User: The target is a serine aminopeptidase S33 domain-containing protein from Bacillaceae.

Target sequence: MHIRPAKELFLKGNDKGILLLHSYTSHTRDMKKLAEYLNKQIDCTCYVPLFNGHGEQSESLLTTTIHDWWKDVQEAYDFLQTQGVKKISVIGLSVGGIFTLKLAQEKPIDRLIVMSVPKDRTP

Starting antibody Fv (heavy chain H: and light chain L:, each numbered sequentially): VH: QVQLQETGGGLVQPGGSMKISCVTSGFTLSNYYASWVRQSPGKGLEWVAEIYSPRRGGTTYYAPSVKGRFTVSRDDSQNMVYLQMNNLRAEDTGIYYCAQDERYYNGLEYWGQGTTVTVSS VL: DIVLTQTPLTLPVSPGQRATISCRASQSISDEFNDYLNWYQQKPGQPPKLLVHAAKYLASGVPARFSGSGSGTDFTLTIHPVEPEDFATYYCQQMYSTPITFGGGTKLEIK

Folding the sequences together gives this model.
Amino acid sequence: MHIRPAKELFLKGNDKGILLLHSYTSHTRDMKKLAEYLNKQIDCTCYVPLFNGHGEQSESLLTTTIHDWWKDVQEAYDFLQTQGVKKISVIGLSVGGIFTLKLAQEKPIDRLIVMSVPKDRTP
Amino acid sequence: QVQLQETGGGLVQPGGSMKISCVTSGFTLSNYYASWVRQSPGKGLEWVAEIYSPRRGGTTYYAPSVKGRFTVSRDDSQNMVYLQMNNLRAEDTGIYYCAQDERYYNGLEYWGQGTTVTVSS
Amino acid sequence: DIVLTQTPLTLPVSPGQRATISCRASQSISDEFNDYLNWYQQKPGQPPKLLVHAAKYLASGVPARFSGSGSGTDFTLTIHPVEPEDFATYYCQQMYSTPITFGGGTKLEIK
């Protein structure tokens, strides 16, 4: 028996899409809760992708992980477009916020919210 | 429009081999996993095999009933998924579906129409 | 391997009534945030159609008379009210682990 990778969250709703981007080092719980709230309250279509390298502990992959995460963001946007949404808004947390700003330079985005989280480990 | 279409089924003798194909369109196959699921009158739905996307290592998994005899593969440049079936048995008879499978959607949303494989003397 | 047991095997109902179909897993198929249980409808000559994913979320285009519930090992699909087009076979499926497994099916029949 092999446990499959943890599932992302996709919630079908109306034709307004919301892409919710988490940070690799933080849990996706708050993004999934927010997606469920938005889907329930305003019937939007929500997607919470899980970035490549989930649960992986390889110190040699930091730069590669960032490039893989950017590809995951692009693919997540494209996936959401295939779901019949007319407008896509993006909510990004921490590094997900950086990707939100980068995505806005390349793709149509209706609204964006960028959130930074204070780090509890300061050099 | 997402489409999957299975081809290559037919009649084969026990112990024989057959390769069936899944032609895909309307999505970028390399971003997705793929599954083969079969159905026979006596057994209902049975998952057969899964292949991960290249970004997830292209890893393959098999049902115990077919492991060692079946091989799933993909050619993303041709939008194709394959199932090579060796040492076929009567219990392998059924309709074989390919389905779009993914880590970001819990469930098999898009299926082909199926191709029938009959293993009989 | 995770065994899914569906009950009942056959469910006669009249249009307008409530239909309830159970799926029990031999071990938990849930983690902290996800329930890895899906429901499919199948009519003769057609591939299965996804109705519910992650135990409770309706797939695209599925009418609100369908609902799913449950977590861990016990899951339920409810149809209320049953419409004439709902007479079909229903399968549960887990995607928590390989081998991916299906329930044996429940045939919803007109009474």
């Amino acid at each position: 028996m092999h446990i499959r990778p943890a599932k992302e969250l996709f919630l079908k709703g109306n034709d307004k899409g919301i892409l919710l981007l988490h940070s690799y080092t933080s849990h996706t719980r708050d993004m999934k809760k927010l997606a469920e709230y938005l889907n329930k309250q305003i019937d939007c279509t929500c997607y919470v992708p899980l970035f490549n390298g989930h649960g992986e502990q390889s110190e040699s992959l930091l730069t590669t992980t960032i490039h893989d995460w950017w590809k995951d963001v692009q693919e997540a946007y494209d996936f959401l477009q295939t779901q019949g949404v007319k407008k896509i808004s993006v909510i990004g947390l921490s590094v997900g916020g950086i990707f939100t700003l980068k995505l806005a330079q390349e793709k149509p985005i209706d609204r964006l919210i960028v959130m930074s989280v204070p780090k509890d480990r300061t050099p | 429009q997402v489409q999957l279409q299975e081809t290559g089924g037919g009649l084969v003798q026990p112990g024989g081999s057959m390769k069936i194909s899944c032609v895909t369109s309307g999505f970028t196959l390399s971003n997705y996993y793929a599954s083969w699921v079969r159905q026979s009158p006596g057994k209902g739905l049975e998952w057969v095999a899964e292949i991960y996307s290249p970004r997830r290592g292209g890893t393959t998994y098999y049902a115990p009933s077919v492991k060692g005899r079946f091989t799933v593969s993909r050619d993303d440049s041709q939008n194709m998924v394959y199932l090579q079936m060796n040492n076929l048995r009567a219990e392998d008879t059924g309709i074989y579906y390919c389905a779009q499978d993914e880590r970001y959607y819990n469930g098999l949303e898009y299926w082909g129409q199926g191709t029938t494989v009959t293993v009989s003397s | 391997d995770i065994v899914l047991t569906q009950t009942p095997l056959t469910l006669p109902v009249s249009p307008g009534q409530r239909a309830t179909i159970s799926c029990r897993a031999s071990q938990s198929i849930s983690d902290e945030f996800n329930d890895y249980l899906n429901w499919y409808q199948q009519k003769p000559g057609q591939p299965p159609k996804l109705l519910v994913h992650a135990a409770k979320y309706l797939a695209s285009g599925v009418p609100a008379r369908f609902s799913g519930s449950g977590s861990g090992t016990d899951f339920t699909l409810t149809i209320h009210p049953v419409e004439p087009e709902d007479f079909a076979t229903y399968y549960c499926q887990q995607m928590y682990s390989t081998p991916i497994t299906f329930g044996g099916g429940t045939k919803l029949e007109i009474k």

Nothing here is measured in a lab: every structure and effect is a computed prediction.

H:Tyr52→Arg + H:Arg103→Gly: keep or toss, binding-wise?

Expert: Toss; predicted binding worsens sharply. In the starting design, H:Tyr52 in CDR-H2 rests on the target's Pro5 (target residues carry no prefix). H:Arg103 in CDR-H3 holds Glu8 by a salt bridge and backbone hydrogen bonding. The variant has no reliable pose, and either loss could be responsible.

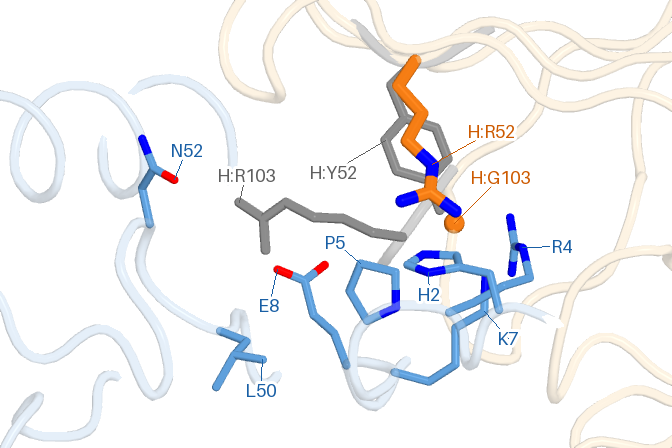
H:Tyr52→Arg and H:Arg103→Gly laid onto the earlier pose near Pro5 and Glu8, with old side chains gray, new ones orange and target residues blue. In every panel, a dashed line is a polar contact in that particular model; the text counts only contacts that most of the models share.

User: Does the antibody bind better with H:Tyr104→Pro + L:Phe33→Leu?

Expert: Yes, it is predicted to, and this becomes the baseline. H:Tyr104 lay against Glu8, Tyr47 and Phe79; proline sits against Phe10 and Phe79. In CDR-L1, leucine keeps the Arg29 contact, adds Thr28 and hydrogen-bonds through its backbone to Lys32. Proline's compact ring plausibly suits the aromatic patch, though the mutations share the credit.

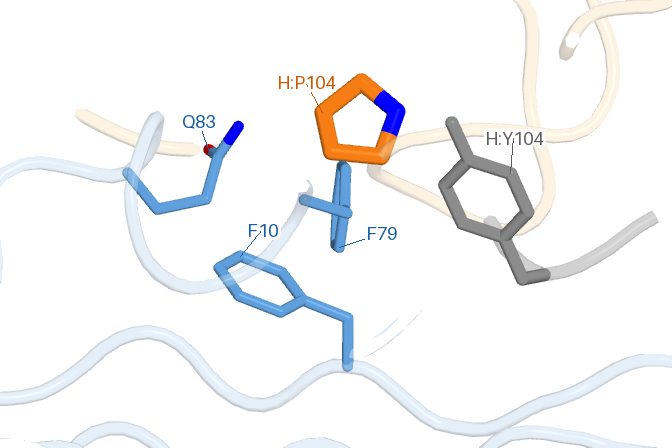
H:Tyr104→Pro near Phe10 and Phe79, with the old binder laid onto the new pose.

User: Is H:Arg103→Pro a stronger binder, a weaker binder, or no change?

Expert: A weaker binder, as modelled, so the baseline stays. The arginine now forms salt bridges with Glu8 and Glu75, hydrogen-bonds to Tyr47 and leans on Phe79. Proline has neither the charge nor the reach, which may be why no dependable pose emerges.

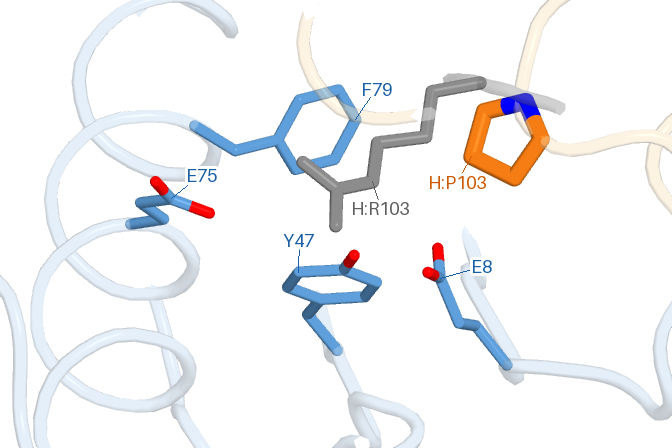
H:Arg103→Pro with Glu8, Tyr47, Glu75 and Phe79.

User: H:Glu102→Ser: keep or toss?

Expert: Keep; predicted binding improves, making this the baseline. The CDR-H3 glutamate's backbone bonded to Lys7, but its negative charge sat close to Glu8. Neutral serine only grazes Phe79, so the gain probably comes from relieving repulsion. Elsewhere, H:Arg56 gains a salt bridge with Asp72, while H:Arg103 loses its link to Glu75.

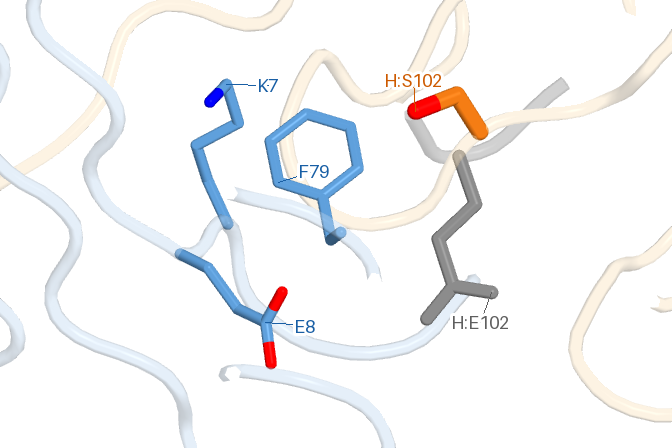
H:Glu102→Ser with Lys7, Glu8 and Phe79.

User: Is binding better with H:Tyr32→Trp + H:Arg56→Lys + L:Leu33→Tyr + L:Tyr96→Trp?

Expert: No, it is predicted to be far worse, so the baseline holds. H:Trp32 meets Phe79 more fully, L:Tyr33 adds Lys32, and L:Trp96 preserves the contacts with Ile3 and Arg4. However, H:Lys56 gives up the Asp72 salt bridge and only brushes Asn52, while CDR-H3 loses contacts with Arg4, Lys7 and Phe79. The larger rings may unsettle the fit, but no mutation is isolated.

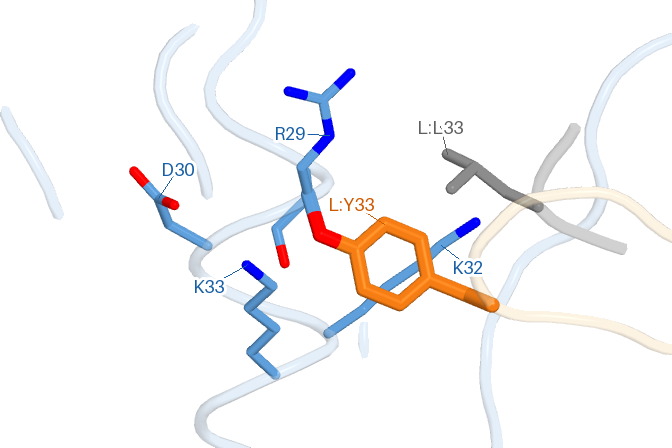
L:Leu33→Tyr with Arg29, Asp30, Lys32 and Lys33.

User: Stronger, weaker or unchanged: H:Arg103→Ala + L:Leu58→Ile + L:Tyr96→Trp + L:Ser97→Arg?

Expert: Much weaker in the prediction, with no trustworthy pose, so it is dropped. Alanine cannot keep H:Arg103's salt bridge with Glu8. In CDR-L3, bulkier residues replace L:Tyr96 and L:Ser97, which lay along the target's N-terminus; L:Leu58 hardly reached Lys12. Losing the arginine is a plausible cause, though crowding could contribute.

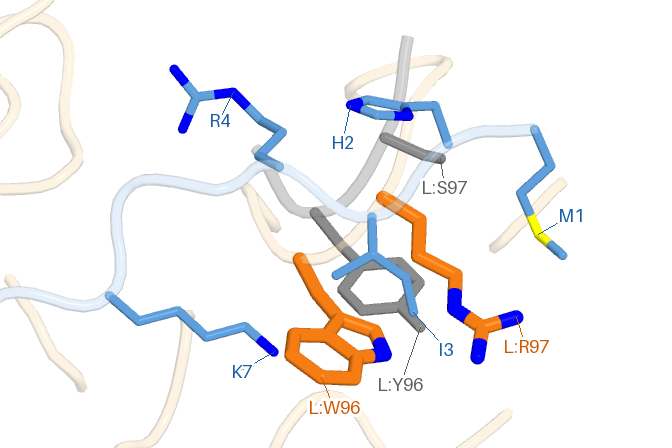
L:Tyr96→Trp and L:Ser97→Arg with Met1, His2, Ile3 and Arg4.

User: Keep or toss H:Asn31→Arg + L:Asn34→Lys + L:Tyr57→Gln + L:Ser97→Ala?

Expert: Keep; computed binding improves, and this is the new baseline. H:Arg31 in CDR-H1 retains the Glu75 contact and adds a salt bridge with Asp78. L:Lys34 trades contacts with Lys7 and Lys32 for hydrogen bonds to the backbone of Ala6 and Glu8. L:Gln57 keeps Leu11 but loses Leu9 and Glu36, and L:Ala97 keeps Met1 but loses Ile3. The new polar bonds may outweigh these losses, but individual contributions are unknown.

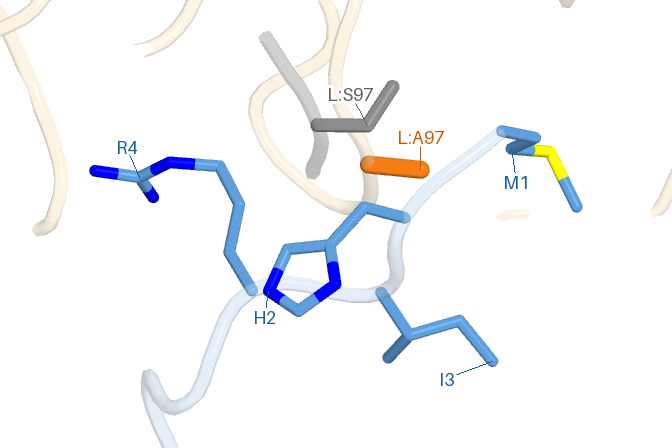
L:Ser97→Ala with Met1, His2, Ile3 and Arg4.

User: Does H:Arg55→Leu + L:His53→Phe give better binding?

Expert: Yes, better as modelled, so it becomes the baseline. H:Arg55 in CDR-H2 formed salt bridges with Asp72 and Glu75 but sat near positive Lys71. Leucine nestles against Asp68, Lys71 and Asp72, with its backbone bonding to Asn52. The framework's L:Phe53 keeps the Phe10 contact and adds Lys12. H:Arg103 also regains Glu75. Less repulsion and more nonpolar contact could both help.

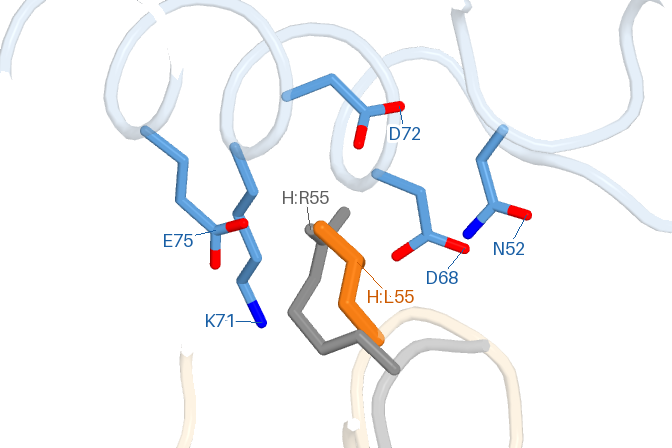
H:Arg55→Leu with Asn52, Asp68, Lys71, Asp72 and Glu75.

User: Which bin for H:Tyr105→Trp + L:Tyr96→Arg: stronger, weaker or no change?

Expert: Far weaker, by prediction; the baseline stays. H:Tyr105 in CDR-H3 lies against Phe10 and Phe79 and hydrogen-bonds to Gln83. Tryptophan, perhaps too large for that spot, meets Ala6 and Glu8 instead. L:Arg96 retains backbone bonding to Arg4 but loses the hydrophobic Ile3 contact. Either could hurt.

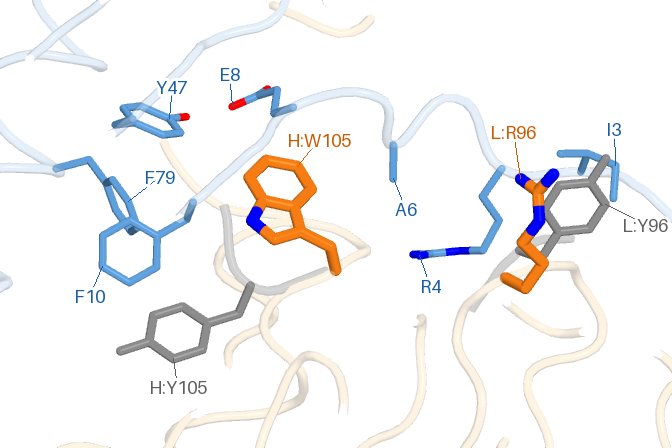
H:Tyr105→Trp and L:Tyr96→Arg with Ile3, Arg4, Ala6, Glu8, Phe10 and Phe79.

User: H:Arg31→Thr + H:Tyr105→Leu: keep or toss?

Expert: Either; predicted binding is about the same, and the baseline is retained. Threonine keeps Glu75 but loses the Asp78 salt bridge. Leucine loses Gln83 yet still covers Phe10 and Phe79. This suggests that hydrophobic contact matters more here than the lost polar bonds.

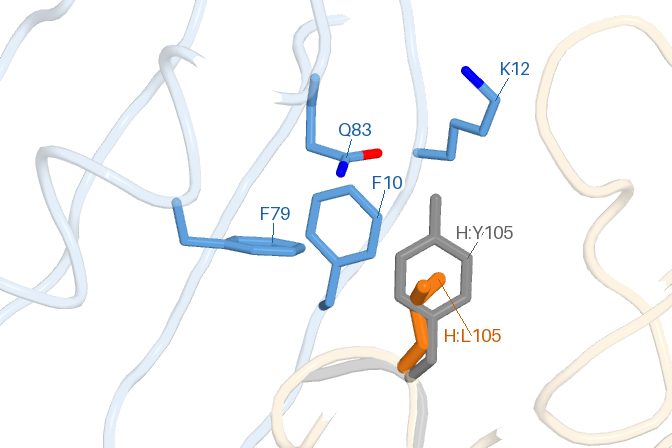
H:Tyr105→Leu with Phe10, Phe79 and Gln83.

User: Does it bind better with H:Tyr105→Arg + L:Asp31→Gly?

Expert: No, far worse in the prediction, so it is set aside. Arginine keeps Phe79 but loses Phe10 and Gln83. In CDR-L1, glycine forfeits the aspartate's salt bridge with Lys7 and makes no lasting contact. A charge on the aromatic patch and a missing partner for Lys7 are both plausible costs.

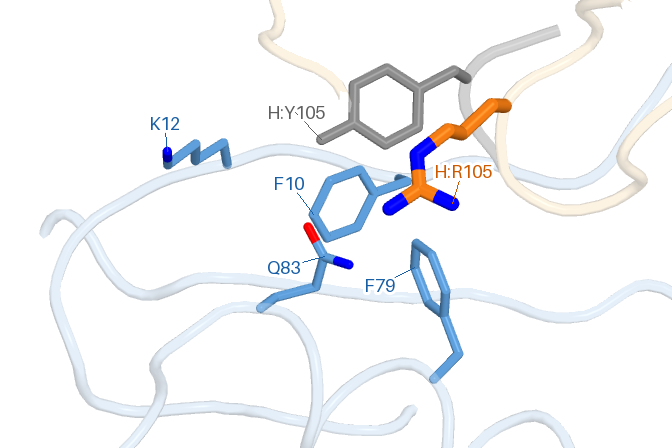
H:Tyr105→Arg with Phe10, Lys12, Phe79 and Gln83.

User: How does L:Gln27→Glu + L:Asp31→Tyr sort: stronger, weaker or unchanged?

Expert: Much weaker, as computed, and it is not carried forward. L:Gln27 rested on Met1, and L:Asp31 paired with Lys7. No reliable pose remains to explain the drop. Tyrosine cannot form that salt bridge, but the new charge at L:27 may also matter.

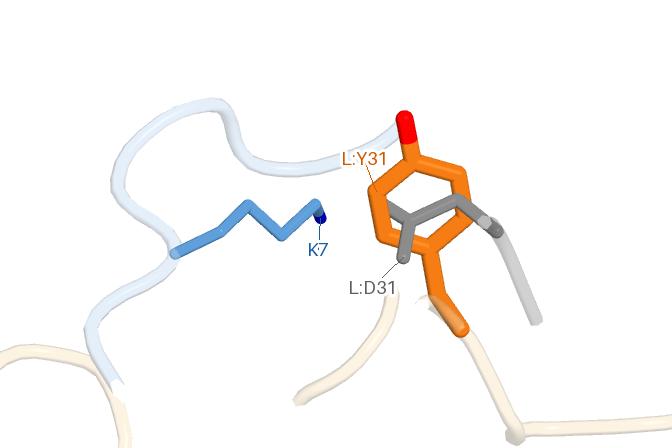
L:Asp31→Tyr with Lys7.

User: Keep or toss H:Tyr105→Asn?

Expert: Toss; predicted binding falls steeply. Asparagine only skims Phe10 and loses Phe79 and Gln83. Neighboring H:Pro104 also leaves Phe10, and H:Asn106 loses its hydrogen bond to Arg4. This lone mutation shows that the position matters: a short polar side chain apparently cannot cover the patch as tyrosine or leucine does.

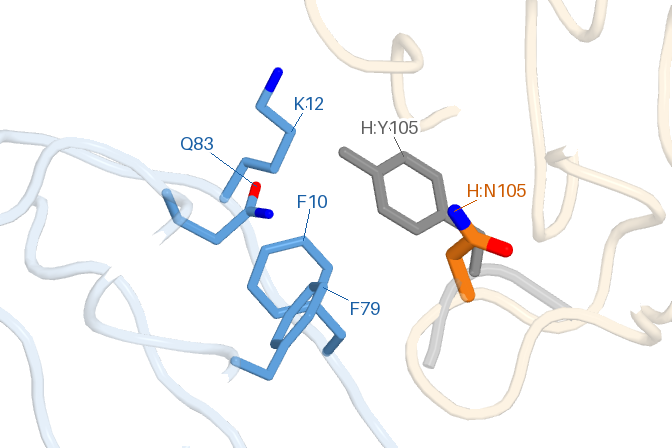
H:Tyr105→Asn with Phe10, Phe79 and Gln83.

User: Is binding better with H:Pro104→Phe + L:Phe53→His?

Expert: No, it is modelled as far worse, leaving the baseline in place. H:Phe104 keeps Tyr47 and Phe79 but loses Phe10, while L:His53 keeps Phe10 but loses Lys12. The pose shifts, and H:Arg31 lets go of Asp78. A large ring may fit poorly where proline sat, but the histidine also undoes part of an earlier favorable pair.

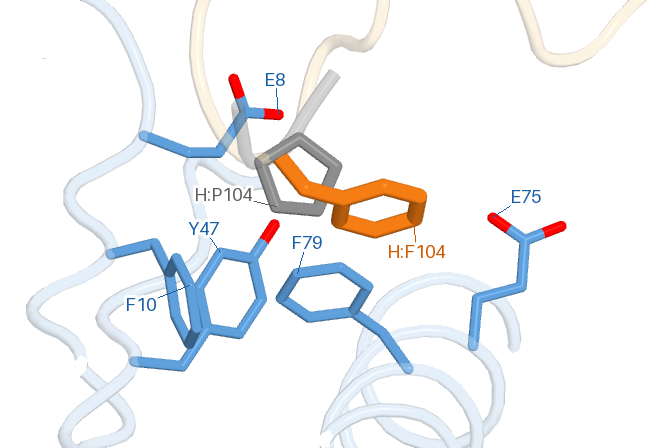
H:Pro104→Phe with Phe10, Tyr47 and Phe79.

User: Stronger, weaker or no change with L:Tyr36→Asn + L:Phe53→Leu?

Expert: Far weaker, by prediction, so it is discarded. L:Tyr36 in CDR-L1 lay against Ala6 and hydrogen-bonded to Lys7, while L:Phe53 met Phe10 and Lys12. Neither replacement keeps a stable contact, probably because both are shorter, and H:Pro104 also loses Phe10.

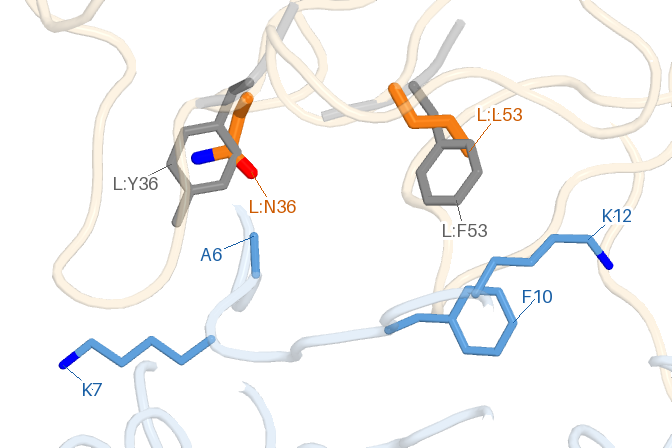
L:Tyr36→Asn and L:Phe53→Leu with Ala6, Lys7, Phe10 and Lys12.

User: Which design is best overall, and what does this target want?

Expert: The best is the baseline reached with H:Arg55→Leu + L:His53→Phe. It has a confidently modelled interface and far better predicted binding than the start.

Its sequence: VH: QVQLQETGGGLVQPGGSMKISCVTSGFTLSRYYASWVRQSPGKGLEWVAEIYSPLRGGTTYYAPSVKGRFTVSRDDSQNMVYLQMNNLRAEDTGIYYCAQDSRPYNGLEYWGQGTTVTVSS VL: DIVLTQTPLTLPVSPGQRATISCRASQSISDELKDYLNWYQQKPGQPPKLLVFAAKQLASGVPARFSGSGSGTDFTLTIHPVEPEDFATYYCQQMYATPITFGGGTKLEIK

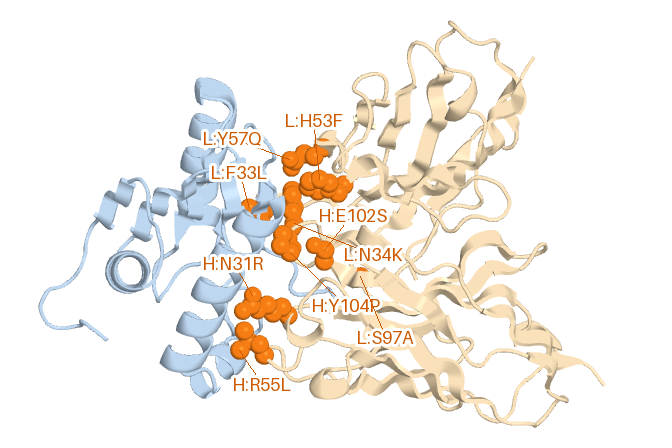
The whole final complex, with the target pale blue, the binder pale orange and side chains that differ from the start as orange spheres.

The predictions favor nonpolar cover for Phe10 and Phe79: compact proline at H:104, tyrosine or leucine at H:105, and phenylalanine at L:53. They also favor matched charges, with H:Arg103 facing Glu8 and Glu75, H:Arg56 facing Asp72, and L:Asp31 facing Lys7. H:Glu50 and H:Asp101 pair with Arg4, though neither is varied. CDR-L3 holds the target's N-terminus through backbone bonds and packing, while L:Lys34 and L:Tyr36 bind the loop that follows. Neutral residues suit H:102 near Glu8 and H:55 near Lys71.

The predictions most clearly disfavor an acid at H:102, proline at H:103 and a short polar residue at H:105. Less certainly, since the mutations come in groups, they argue against other small residues at H:103, extra bulk at H:104 or H:105, losing L:Asp31, and shortening L:Tyr36 or L:Phe53.